# Reading a nanobody interface: an anti-sigma factor antagonist

The starting design is a nanobody (VHH) with no reliable predicted position on its target, an anti-sigma factor antagonist from Phytohabitans. Every structure and binding effect described here comes from computation, not experiment.

Target sequence: MTRLTTTVRIGQRYVRLSLAGEIDLSSVDVLLRGQGEALAGAATRRLHGVVVDLDRVTFLDSTGIGVLVGGFREASAAGLTYRLENPHGAVARVLDVSGVLPTLAPPRRAA

Starting nanobody: DVQLQASGGGSVQAGGSLRLSCVASQNRSRPYYMGWYRQVPGSQRERVALIWLSFKIYAGSVEGRFTISRDNAKNSIYLQMNNLKPEDSAVYYCRAFYSEDYWGQGTQVTVSS

A model of the two together, with the target as the first chain:
Amino acid sequence: MTRLTTTVRIGQRYVRLSLAGEIDLSSVDVLLRGQGEALAGAATRRLHGVVVDLDRVTFLDSTGIGVLVGGFREASAAGLTYRLENPHGAVARVLDVSGVLPTLAPPRRAA
Amino acid sequence: DVQLQASGGGSVQAGGSLRLSCVASQNRSRPYYMGWYRQVPGSQRERVALIWLSFKIYAGSVEGRFTISRDNAKNSIYLQMNNLKPEDSAVYYCRAFYSEDYWGQGTQVTVSS
Repeated sequence: MTRLTTTVRIGQRYVRLSLAGEIDLSSVDVLLRGQGEALAGAATRRLHGVVVDLDRVTFLDSTGIGVLVGGFREASAAGLTYRLENPHGAVARVLDVSGVLPTLAPPRRAA
Repeated sequence: DVQLQASGGGSVQAGGSLRLSCVASQNRSRPYYMGWYRQVPGSQRERVALIWLSFKIYAGSVEGRFTISRDNAKNSIYLQMNNLKPEDSAVYYCRAFYSEDYWGQGTQVTVSS
């Protein structure tokens, strides 16, 4: 039974890691593998970084946030950008309360 | 290519301790994450402990008894297993991820009551 699936798509500037399902202790291995593949893909192709797409994520807990923060730290060490996109509902609220959005989803638009 | 060599398994009485070691043959880079998993015949392989960067997680059944540690200079991880129970008997596998997953051959742990 798969509670989380990952899809890695190579773009022109970024690798997009699309996540679908629930992110918690039971699925953290799947997230770590997908994130590692996306980071390696971006690094070997000399892209700008990784975008993690949360559009289809229905649950996120503190273990999952830890893995996402770890992905950001690993990307930074490799000179890559890393950002989250498309959180909604309870997932967006958990990310907001945890205080990670300024780091993981910084504002991108200039005035 | 990466090869993982796990060692330190064996037979022990309940309440005893063992220390597992896993050494990766990779020359230069450190793995993104490493961990210990175990499997009893007829069951799915279960995560015992996982380490990446500064984060560690443990299975609930081993928390407080087992400790994972990592030596990045040697590309090695260890699992200190204290207060062993018969339920901990299994083949223990190490896992390392560089750009893909690699698994060791396993080391048998047998805990007698």

Numbering runs sequentially along each chain rather than following an antibody scheme. Each variant is made from, and compared with, the best design so far, called the parent.

## F97L+D101G

What happens when CDR3 trades an aromatic ring for leucine and an acid for glycine?

Result: The variant is predicted to bind worse. Neither design has a dependable pose, so contacts cannot say why.

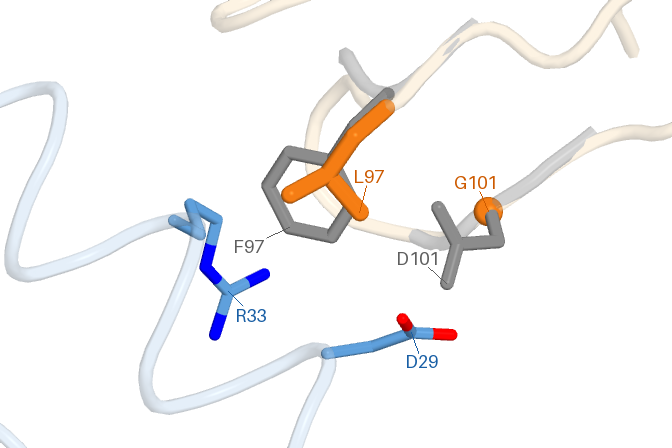
F97L+D101G near target Asp29 and Arg33, parent overlaid on the variant's pose, with old side chains gray, new ones orange and target residues blue. The close-ups each come from a single predicted structure, whose polar contacts are dashed; the description keeps to bonds found in a majority of the models.

## L50A+L53R+D101M

How does the nanobody fare with alanine and arginine replacing CDR2 leucines, and methionine in CDR3?

Result: These mutations are predicted to weaken binding. The placement remains uncertain, leaving the cause open.

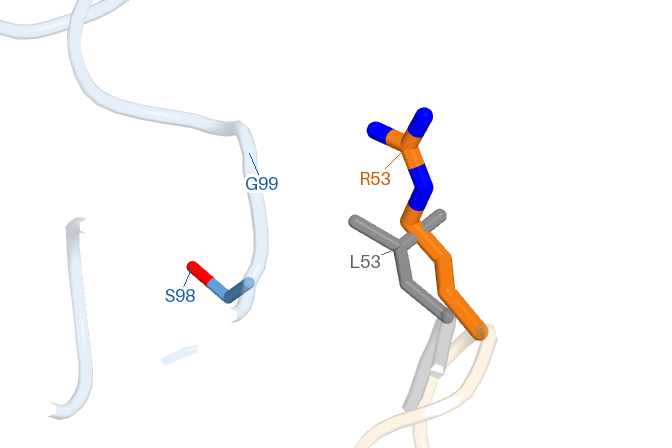
L53R near target Ser98 and Gly99, parent overlaid on the variant's pose.

## R95Y+F97G

What if CDR3 gains a ring at position 95 and gives one up at 97?

Result: This pair is predicted to bind worse. There is still no trustworthy interface to interpret.

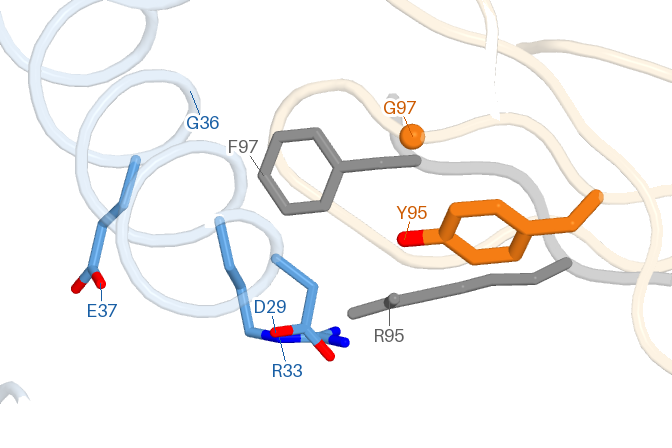
R95Y+F97G with target Asp29, Arg33, Gly36 and Glu37.

## Y32M+I57R+F97L

What comes of flexible methionine in CDR1, charged arginine in CDR2 and leucine in CDR3?

Result: Binding is predicted to weaken. The pose stays unresolved, and no single mutation can be blamed.

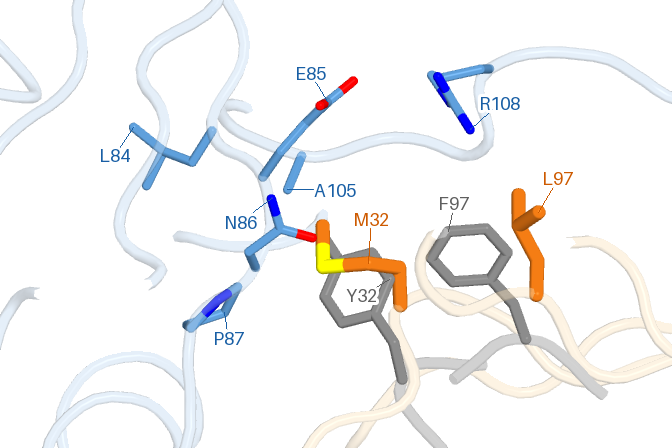
Y32M and F97L near target Leu84, Glu85, Asn86 and Pro87, parent overlaid on the variant's pose.

## Y32F+Y33R+I57V

Suppose CDR1 loses a hydroxyl and gains a charge while CDR2 position 57 shrinks: what follows?

Result: The combination is predicted to bind worse. With no settled pose, the starting design remains the parent.

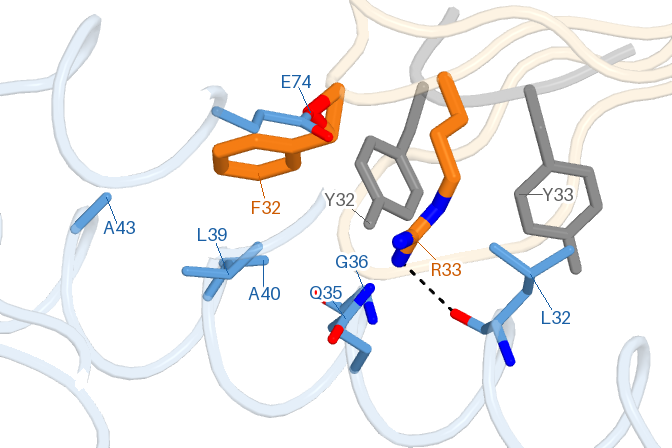
Y32F+Y33R with target Leu32, Gln35, Gly36, Leu39 and Glu74.

## I57Y

What does a tyrosine do in place of CDR2's branched Ile57?

Result: This single mutation is predicted to strengthen binding greatly, and it is carried forward. A confident pose emerges, with binder Tyr57 resting against target Leu25, Val28 and Thr63. The broad ring probably covers this largely nonpolar patch better than isoleucine can, anchoring the nanobody.

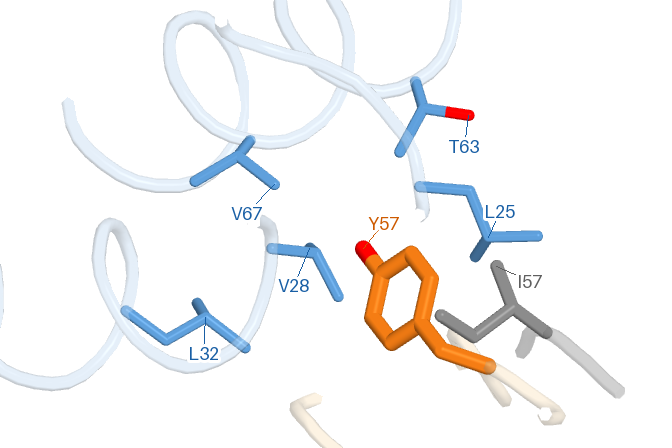
I57Y with target Leu25, Val28, Leu32, Thr63 and Val67.

## P31A+Y33F

How does CDR1 respond to giving up a rigid proline and a tyrosine hydroxyl?

Result: The variant is predicted to bind better and becomes the parent. Binder Phe33 lies against target Leu32 and Arg33, as the tyrosine did, so the hydroxyl appears dispensable. Position 31 makes no lasting contact before or after, and binder Leu53 loses its contact with target Gly70. The contacts do not explain the gain, which could come from either mutation.

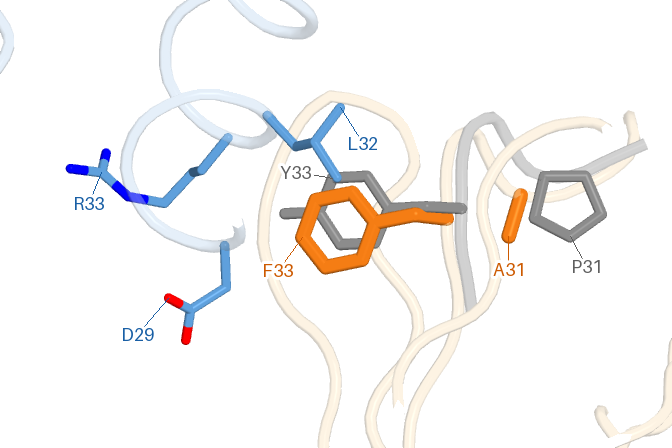
P31A+Y33F with target Asp29, Leu32 and Arg33.

## F97N

What is the effect of a small, polar asparagine at CDR3 position 97?

Result: It is predicted to weaken binding sharply. The parent's Phe97 lies across target Arg33, Gly36 and Glu37, whereas the variant has no reliable pose. Glycine leaves an open spot on a helix, which a flat ring probably covers better than a short amide.

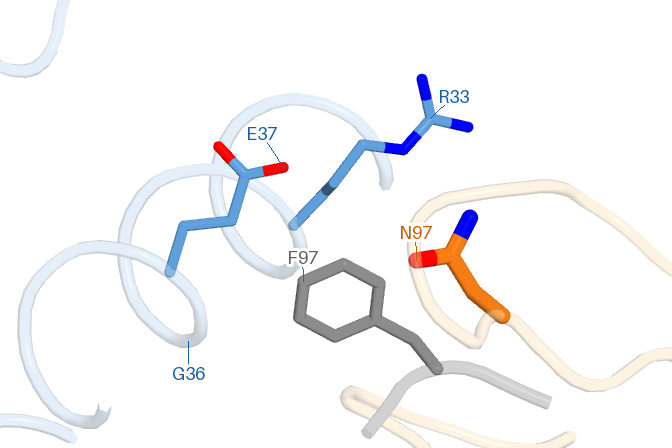
F97N with target Arg33, Gly36 and Glu37.

## Y32R+Y57E+S99V

What if charges replace tyrosines in CDR1 and CDR2, and valine enters CDR3?

Result: The variant is predicted to bind far worse. In the parent, Tyr32 hydrogen-bonds to target Gln35 and presses on Leu32, Gly36 and Leu39, while binder Ser99 only grazes target Glu37 and Ala40. The variant no longer docks confidently. Glutamate seems ill suited to Tyr57's nonpolar patch, though the mutations' effects cannot be separated.

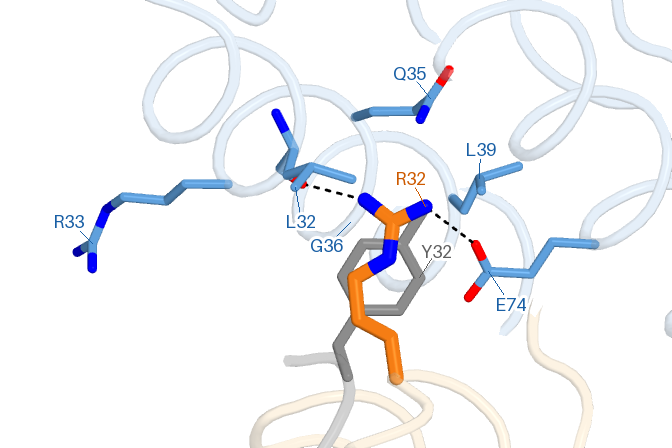
Y32R with target Leu32, Gln35, Gly36, Leu39 and Glu74.

## F33Q+D101R

How do a polar glutamine in CDR1 and a charge reversal in CDR3 fare?

Result: Together they are predicted to weaken binding severely. The pose becomes uncertain. Glutamine removes the ring that met target Leu32 and Arg33, and binder Asp101, which brushed that arginine, now shares its positive charge. Either change could contribute.

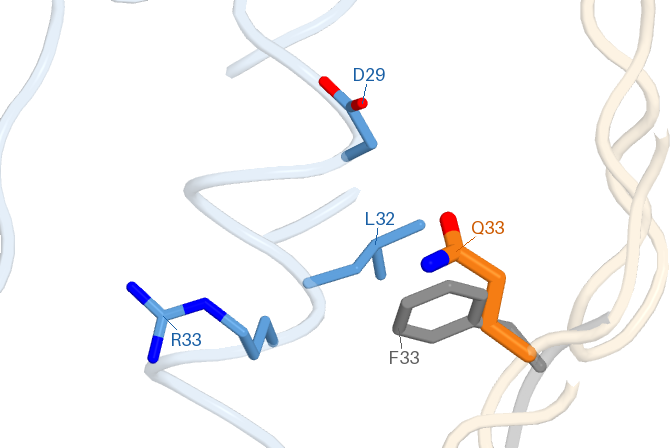
F33Q near target Asp29, Leu32 and Arg33, variant overlaid on the parent's pose.

## F97L

What happens with leucine at position 97, this time on its own?

Result: The variant is predicted to bind much worse. Phe97's seat on target Arg33, Gly36 and Glu37 gives way to an unreliable pose. Since nonpolar leucine and polar asparagine both fare poorly, the ring's size and flatness likely matter beyond hydrophobicity alone.

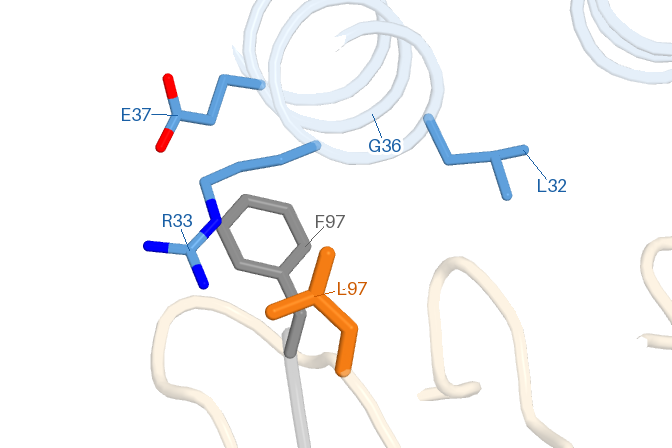
F97L with target Leu32, Arg33, Gly36 and Glu37.

## Y32I+R95L

What do aliphatic side chains do at CDR1 position 32 and CDR3 position 95?

Result: The pair is predicted to bind far worse. Binder Ile32 touches only target Gly36, giving up the tyrosine's wider packing and its hydrogen bond to Gln35. Binder Arg95 had a salt bridge to target Asp29 but sat near the like-charged Arg33; leucine merely skims that arginine.

New salt bridges join binder Arg47 to target Asp29 and binder Asp101 to target Arg33, while binder Phe97 loses contact with target Glu37. The added charge pairs apparently cannot offset these losses.

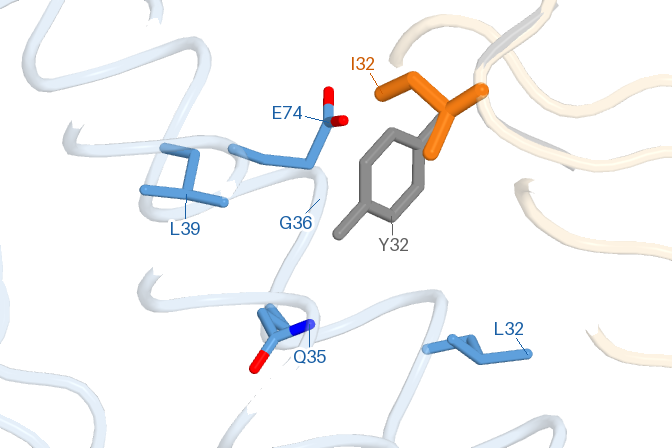
Y32I with target Leu32, Gln35, Gly36, Leu39 and Glu74.

## Y32L

How does leucine alone compare with tyrosine at binder position 32?

Result: It is predicted to weaken binding substantially. No dependable pose remains. This isolates the position: leucine probably lacks the reach to span target Leu32, Gly36 and Leu39, and its side chain cannot hydrogen-bond to Gln35.

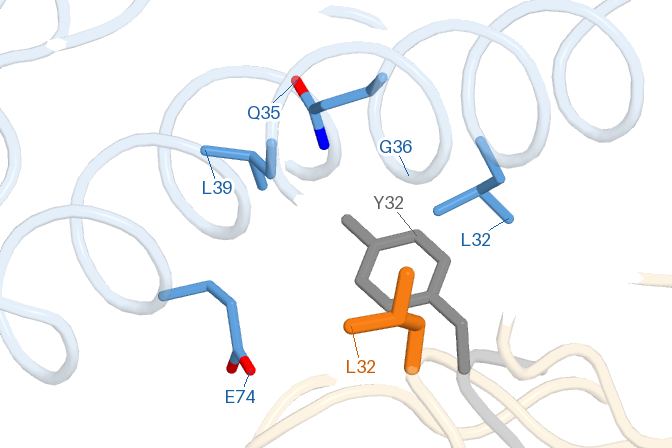
Y32L with target Leu32, Gln35, Gly36, Leu39 and Glu74.

## S29R+W52F+F55L

What follows from an arginine in CDR1 and smaller hydrophobic residues in CDR2?

Result: This variant is predicted to bind better, and all three mutations pass to the new parent. Binder Phe52 keeps the tryptophan's contacts with target Leu32, Val67 and Gly70. Binder Leu55 settles on target Gly66, where the phenylalanine had no steady contact. Position 29 has no lasting partner either way.

Elsewhere, binder Tyr32 adds packing against target Gln35 and Glu74, and binder Leu53 regains target Gly70, although binder Arg95 loses its salt bridge to target Asp29. A slimmer CDR2 may fit the helix more closely, but no mutation can be credited alone.

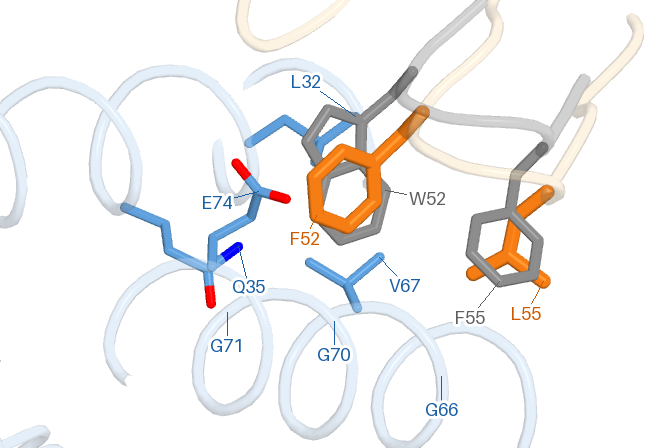
W52F+F55L with target Leu32, Gly66, Val67, Gly70 and Glu74.

## Y32S

What if binder position 32 keeps a hydroxyl but drops the ring?

Result: Binding is predicted to weaken greatly. The parent's Tyr32 hydrogen-bonds to target Gln35 and also packs against it, Gly36, Leu39 and Glu74; with serine, the pose is no longer reliable. Taken with leucine, this suggests that neither a short polar group nor aliphatic bulk can replace the whole tyrosine.

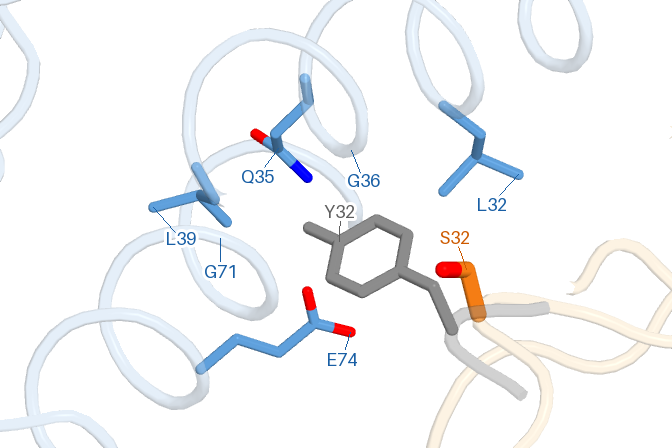
Y32S with target Gln35, Gly36, Leu39 and Glu74.

## F33G+L53F+S99T

What comes of removing a ring from CDR1, adding one to CDR2 and placing threonine in CDR3?

Result: The variant is predicted to bind much worse. It has no settled pose. Glycine strips away the side chain that covered target Leu32 and Arg33, and phenylalanine may crowd the spot where binder Leu53 met target Gly70 and Glu74. Binder Ser99 had only glancing contacts. The individual effects remain unknown.

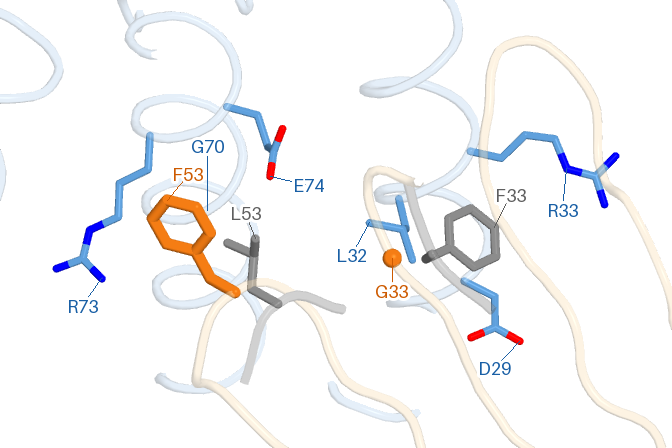
F33G+L53F with target Leu32, Arg33, Gly70 and Glu74.

## What this target wants

The best design carries S29R+P31A+Y33F+W52F+F55L+I57Y. It has a confidently modelled interface and is predicted to bind far better than the start.

Final nanobody: DVQLQASGGGSVQAGGSLRLSCVASQNRRRAYFMGWYRQVPGSQRERVALIFLSLKYYAGSVEGRFTISRDNAKNSIYLQMNNLKPEDSAVYYCRAFYSEDYWGQGTQVTVSS

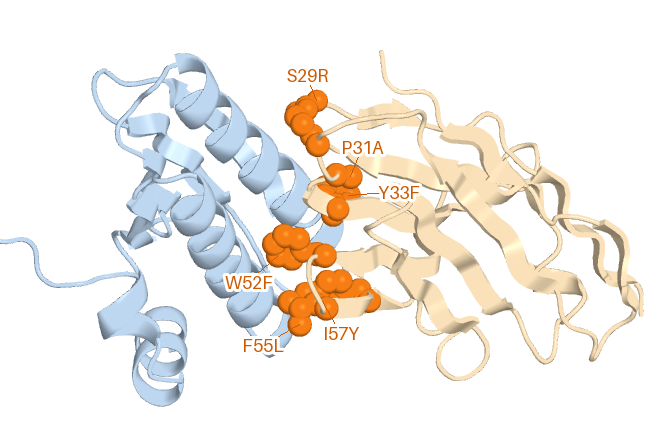
The final complex, with the target pale blue, the binder pale orange and side chains that differ from the start as orange spheres.

The predictions favor aromatic rings laid across the target's helices. Single mutations give the clearest support for binder Tyr57 on target Leu25, Val28 and Thr63; binder Tyr32 on target Gly36, Leu39 and Glu74, with a hydrogen bond to Gln35; and binder Phe97 on target Arg33, Gly36 and Glu37.

With less direct support, they favor binder Phe33 against target Leu32 and Arg33, binder Phe52 against target Leu32, Val67 and Gly70, and leucines at binder positions 53 and 55 over target Gly70 and Gly66. Target Asp29 takes a hydrogen bond from the framework's Tyr37 and packing from binder Arg47 and Leu50, while Arg47 also hydrogen-bonds to the backbone of target Leu25. Binder Arg95 remains near target Arg33, a possible source of repulsion.

The predictions argue against small or aliphatic replacements for the rings at binder positions 32 and 97. More tentatively, they disfavor losing the ring at 33, placing a charge at 57, or trading broad packing for salt bridges.